The target is a YdhG-like domain-containing protein from Bacteroides reticulotermitis.

Target sequence: MITTDQYYTKFEEPLKGALLALRTYILHTDPAIREGVRYKIPFFYYKEWRLAFLWVKKKNIILGIISDYRLCPDGSKKDGMRMITIDPNEDFEIEIISRELNKQIALYKEASIQS

Starting nanobody binder, numbered sequentially along its chain: QVQLVESGGGLVQAGGSLRLSCAVSGRTFEIYNMGWFRQAPGKEREFVAGIIAYDGSTYVADSAKGRFTISRDNAKNSVYLQMDSLKPEDTALYYCAARNVLRRRRGYGPEDFDYWGQGTQVTVSS

Modelled complex:
Amino acid sequence: MITTDQYYTKFEEPLKGALLALRTYILHTDPAIREGVRYKIPFFYYKEWRLAFLWVKKKNIILGIISDYRLCPDGSKKDGMRMITIDPNEDFEIEIISRELNKQIALYKEASIQS
Amino acid sequence: QVQLVESGGGLVQAGGSLRLSCAVSGRTFEIYNMGWFRQAPGKEREFVAGIIAYDGSTYVADSAKGRFTISRDNAKNSVYLQMDSLKPEDTALYYCAARNVLRRRRGYGPEDFDYWGQGTQVTVSS
């Protein structure tokens, strides 16, 4: 089983630096975010809910933003997803990344305080 | 948004040492790559040293290599420039600069950094 650190260090530049920058950004968006590994790629969770993943496809990075189905009222057993394709040689679309992450975190925060 | 405040400048004799500090506020410090620049009178602002947020890697300009060390302390939201073996040529206004880790363009020019302090003067006498 590959560890999170092993996943990042196996890549050469520019992928390695881009992945580490995204990792740092995601982890510092909210203190409740945790990192793990699923399907041999890095996964990020807000508490128990799946939030995001980083997947290298050829020379690009796929940042997936997940809407955990356990909080979906329609009874679907399928996570919602928004995928952002990132060129590691270019500046990232910071505003889009931030908006999508914070939107999903806000939904999870609301779910966390319901009783 | 992000505010940068430099300190630690002053007058020092050649061969001496100074430690510059840059306090960062307003946003999460850990998502910024940090740099030090300097500008002597009549010259363009030039890169001195930089430090990468995600792994602490450092880069130092050839003119300062072996003499200057950049470091960061995430607990204090601060970046430091240790300047040893100072020369009169090091006399300049020193600026702290920051850019988001997601700004991936590989450059160390002033145009590659988004946030700047007001600077702290370093004067090295003969």

Every structure and effect on binding described here comes from computation rather than experiment.

## Design 1

What does p.Asn100His, in the binder's CDR3 loop, do to the starting design?

Prediction: Binding is stronger, and this becomes the running best. Histidine lies against target Tyr25 and Ile94, as asparagine did, and its ring may cover them better. Elsewhere, binder Arg105 gains a salt bridge to target Asp91, while binder Val101 eases off target Ala21.

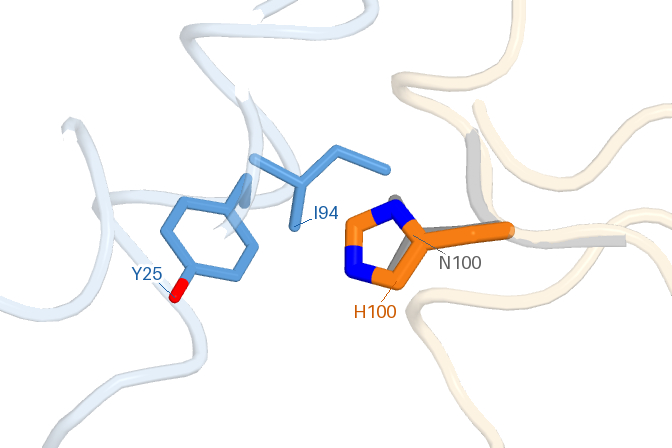
Edit p.Asn100His beside target Tyr25 and Ile94, with the old side chain gray, the new one orange and target residues blue. Throughout, dashed lines are the polar contacts of just the one model drawn; some don't hold up in repeat predictions, and the text doesn't count them.

## Design 2

How does removing a CDR3 charge with p.Arg105Leu affect binding?

Prediction: Affinity is about the same, so Arg105 stays. Leucine loses the salt bridge and backbone hydrogen bond to target Asp91. Binder Arg106 pairs with that aspartate instead, which may compensate.

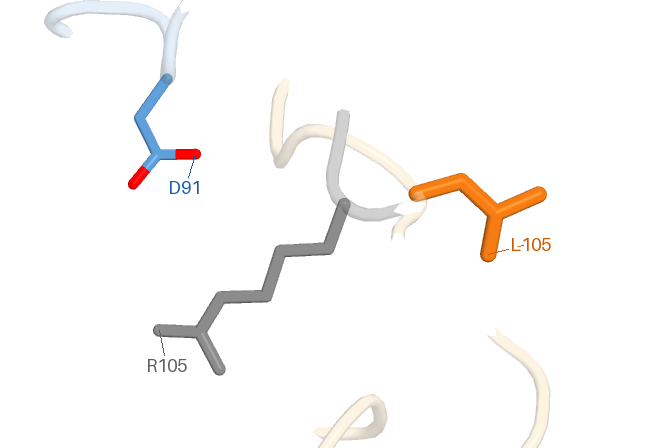
Edit p.Arg105Leu beside target Asp91.

## Design 3

What follows from enlarging a CDR3 side chain with p.Leu102Trp?

Prediction: The edit is expected to hurt and is dropped. Leucine touches target Ala21, Leu22, Tyr25, Phe92 and Ile94. Tryptophan loses Ala21 and Leu22, and binder His100 separates from target Tyr25 and Ile94, suggesting that the bulky ring fits poorly.

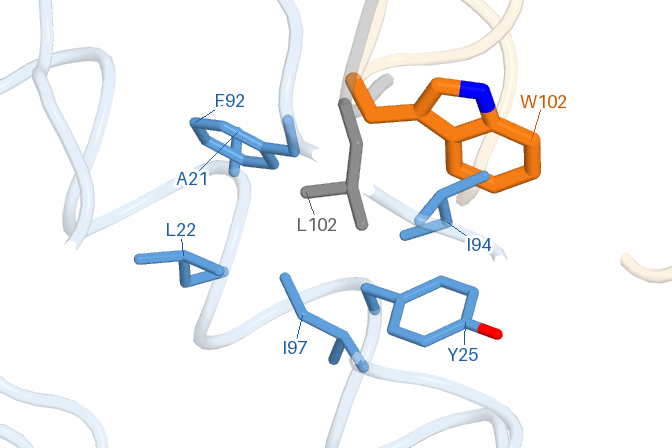
Edit p.Leu102Trp among target Ala21, Leu22, Tyr25, Phe92 and Ile94.

## Design 4

Does one extra carbon in CDR3, from p.Val101Ile, matter?

Prediction: The edit brings a predicted gain and joins the running best. Valine only grazes target Ala21 and Tyr25, whereas isoleucine settles against Ala21 and Thr24, probably filling space along the target helix.

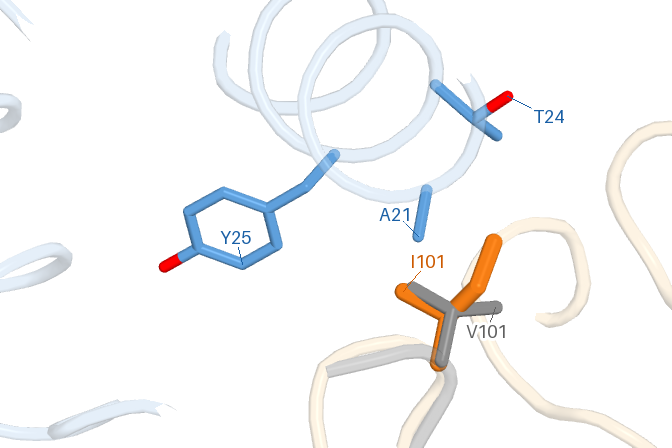
Edit p.Val101Ile beside target Ala21, Thr24 and Tyr25.

## Design 5

What happens when p.Leu102Lys adds a positive charge to CDR3?

Prediction: Binding is weaker, and Leu102 remains. Lysine forms a salt bridge with target Glu95 but gives up Ala21, Leu22 and Tyr25. The charge pair apparently cannot repay the lost nonpolar contact.

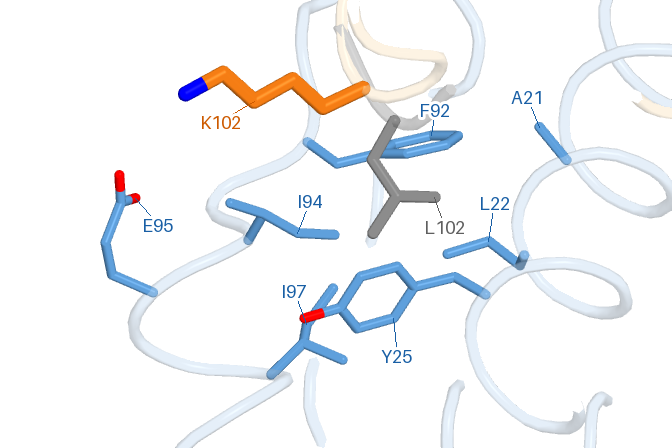
Edit p.Leu102Lys among target Ala21, Leu22, Tyr25 and Glu95.

## Design 6

How does the running best respond to p.His100Arg in CDR3?

Prediction: Affinity is far lower, so His100 stays. A long, charged chain may be a poor substitute for the ring against target Tyr25 and Ile94, but no reliable bound arrangement emerges to show the cause.

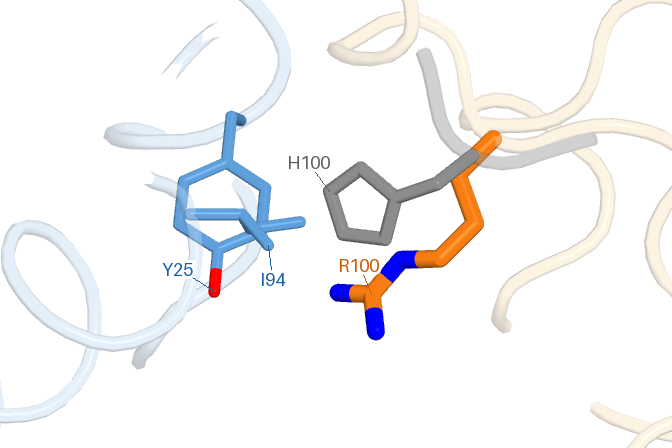
Edit p.His100Arg with target Tyr25 and Ile94.

## Design 7

What is the effect of trimming a CDR3 side chain with p.Arg106Ala?

Prediction: Binding is essentially unchanged, and the edit is not kept. In the running best, Arg106 forms a salt bridge with target Glu13, while alanine makes no lasting contact. That bridge seems to contribute little.

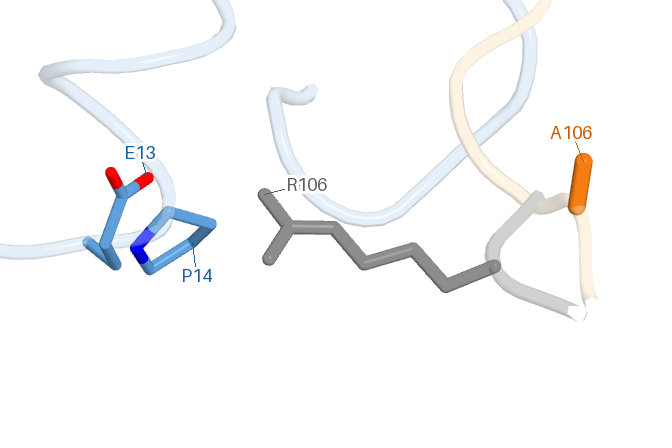
Edit p.Arg106Ala near target Glu13 and Pro14.

## Design 8

Does an aromatic ring in CDR3, from p.Arg105Tyr, alter binding?

Prediction: Affinity stays about level, leaving the running best as it is. The backbone hydrogen bond to target Asp91 disappears, and tyrosine finds no steady partner, suggesting that this bond is dispensable.

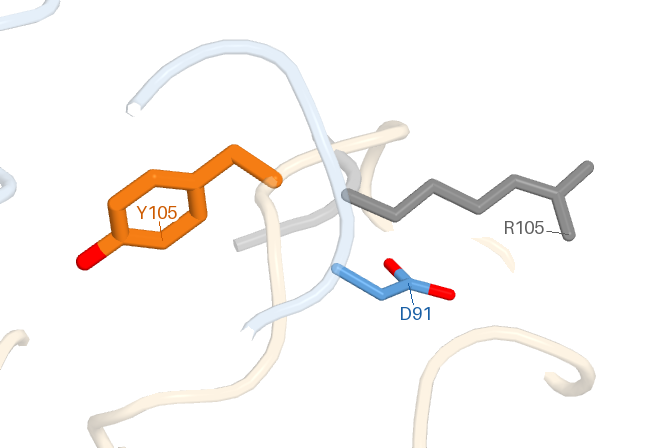
Edit p.Arg105Tyr beside target Asp91.

## Design 9

In the binder's CDR2 loop, what does p.Tyr54Arg do?

Prediction: A large predicted loss rules the edit out. Tyrosine covers target Gly17, Leu20 and Ala21, while arginine retains only Leu20, and binder Ile101 also loses target Ala21. Glycine and alanine leave a shallow helix surface that probably suits a flat ring.

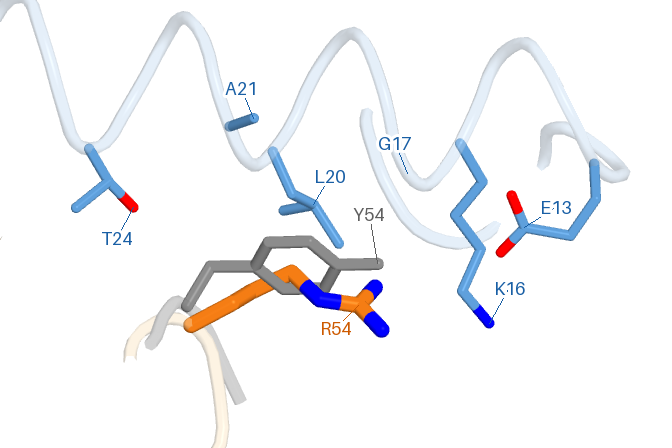
Edit p.Tyr54Arg near target Gly17, Leu20 and Ala21.

## Design 10

How does exchanging charge for a ring with p.Arg104Tyr fare in CDR3?

Prediction: Affinity is higher, giving a new running best. Arginine touches target Gly17 and Phe92, with a backbone hydrogen bond to Asp91. Tyrosine instead rests on target Gly17 and Ala18 and hydrogen-bonds to Glu13. Its ring may match this largely nonpolar surface better.

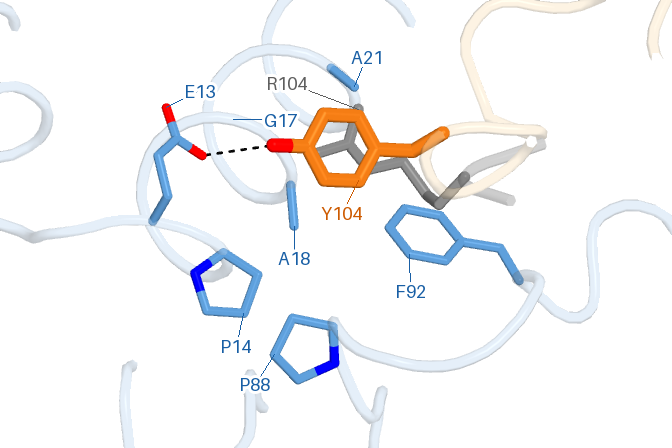
Edit p.Arg104Tyr among target Glu13, Gly17, Ala18 and Phe92.

## Design 11

What if p.Tyr104Lys puts a positive charge at the same position?

Prediction: The edit is predicted to weaken binding and is set aside. Lysine leaves tyrosine's partners for target Glu90 and Phe92, where a flexible chain probably packs less well than a ring. Binder Arg105 regains its salt bridge to target Asp91, apparently without making up the difference.

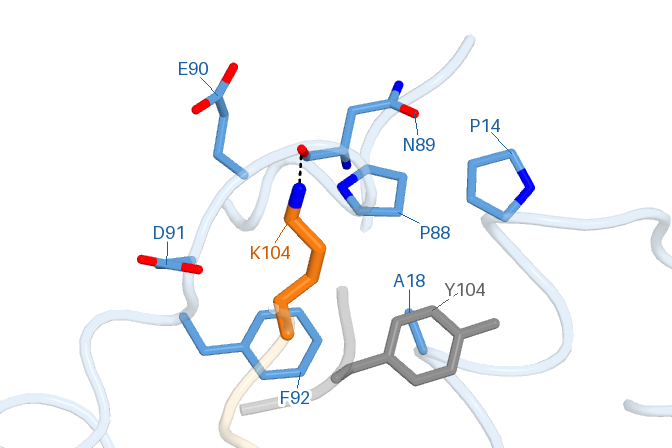
Edit p.Tyr104Lys near target Ala18, Glu90 and Phe92.

## Design 12

How does a negative charge in CDR3, from p.Leu102Glu, change things?

Prediction: Binding is far weaker, so leucine is retained. Leucine nestles among target Ala21, Leu22, Tyr25, Phe92, Ile94 and Ile97. Burying a carboxylate there would probably be costly, though this design cannot be placed on the target reliably enough to confirm that.

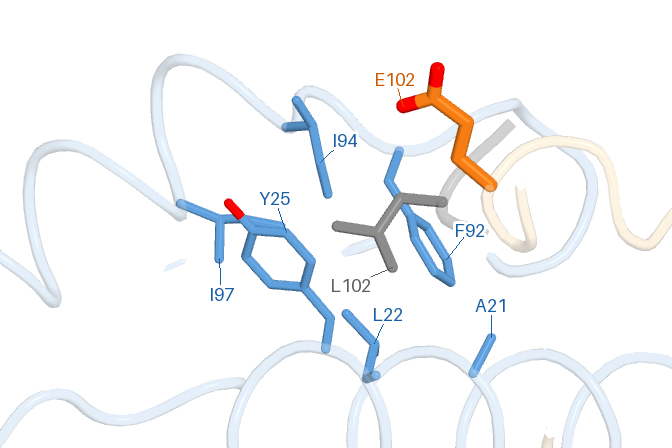
Edit p.Leu102Glu with target Ala21, Leu22, Tyr25, Phe92, Ile94 and Ile97.

## Design 13

What comes of removing a CDR3 hydroxyl with p.Tyr104Phe?

Prediction: The edit is expected to help and enters the running best. The hydrogen bond to target Glu13 goes, and the ring now sits among Ala18, Leu22, Ile86, Pro88 and Phe92. Without its hydroxyl, it can presumably enter this hydrophobic pocket more easily, although binder Leu102 loses contact with target Phe92.

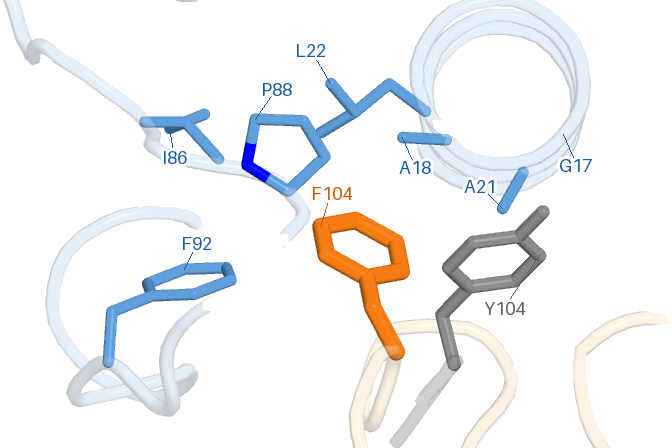
Edit p.Tyr104Phe among target Ala18, Leu22, Ile86, Pro88 and Phe92.

## Design 14

With binder Phe104 now next door, what does p.Arg105Tyr do?

Prediction: Affinity is lower, so arginine stays. Arginine only brushes target Asp91, whereas tyrosine leans on Asn89 and Glu90. Binder Phe104 meanwhile loses target Leu22 and Ile86, which may explain why a previously neutral edit now carries a cost.

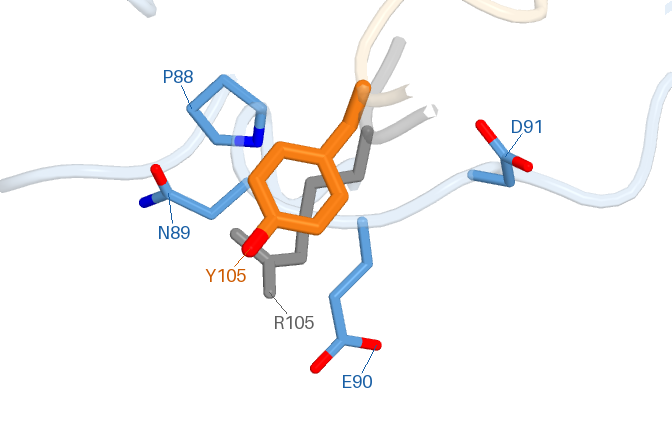
Edit p.Arg105Tyr beside target Asn89, Glu90 and Asp91.

## Design 15

Does moving a side-chain branch with p.Ile101Leu make a difference in CDR3?

Prediction: Binding is weaker, and Ile101 remains. Both isomers touch target Ala21 and Thr24, so the contacts do not explain the result.

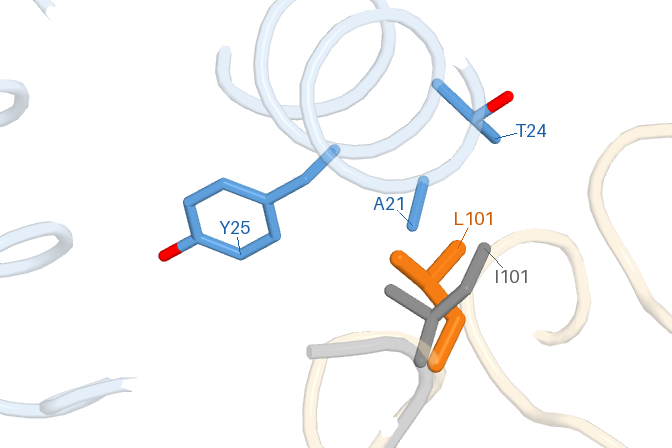
Edit p.Ile101Leu beside target Ala21, Thr24 and Tyr25.

## Design 16

How does an aliphatic side chain in CDR2, from p.Tyr54Leu, compare?

Prediction: The result is a predicted loss, and Tyr54 is kept. Leucine holds target Leu20 and reaches Thr24 but leaves Gly17 and Ala21, while binder Phe104 loses target Leu22. Hydrophobicity alone seems unable to replace the ring's shape.

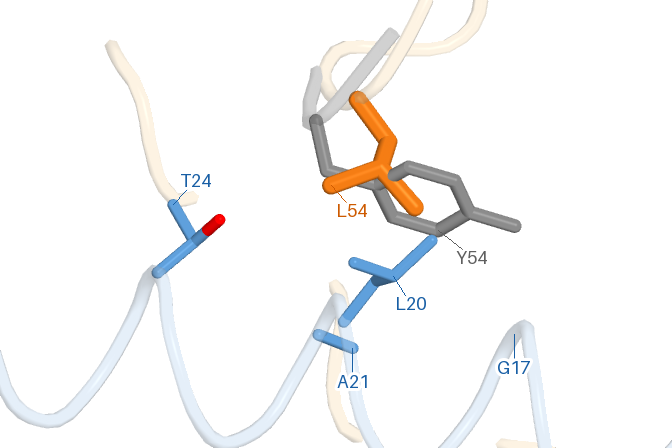
Edit p.Tyr54Leu near target Gly17, Leu20, Ala21 and Thr24.

## What the predictions favor

The overall best is design 13, p.Asn100His/p.Val101Ile/p.Arg104Phe relative to the start, with far higher predicted affinity than the starting nanobody.

Final sequence: QVQLVESGGGLVQAGGSLRLSCAVSGRTFEIYNMGWFRQAPGKEREFVAGIIAYDGSTYVADSAKGRFTISRDNAKNSVYLQMDSLKPEDTALYYCAARHILRFRRGYGPEDFDYWGQGTQVTVSS

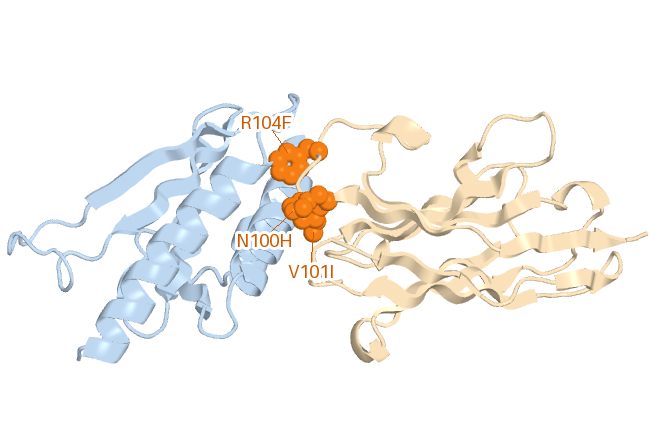
The final complex, with the target pale blue, the binder pale orange and side chains that differ from the start as orange spheres.

The predictions favor well-fitted, mostly nonpolar contact centered on CDR3. Binder position 100 prefers histidine against target Tyr25 and Ile94, and 101 prefers isoleucine against target Ala21 and Thr24. Leucine at binder 102 suits the patch around target Leu22 and Tyr25, while phenylalanine at 104 suits the pocket lined by target Ile86, Pro88 and Phe92. In CDR2, tyrosine at 54 is favored over the helix surface at target Gly17 and Ala21. The binder's CDR1 residues Thr28, Glu30 and Ile31 touch target His28 but are untested.

The predictions disfavor charged side chains at binder 54, 100, 102 and 104, tryptophan at 102, leucine at 54 or 101, and tyrosine at 105 beside Phe104. Salt bridges from binder 105 and 106 appear to matter less than a close fit to the target's hydrophobic surface.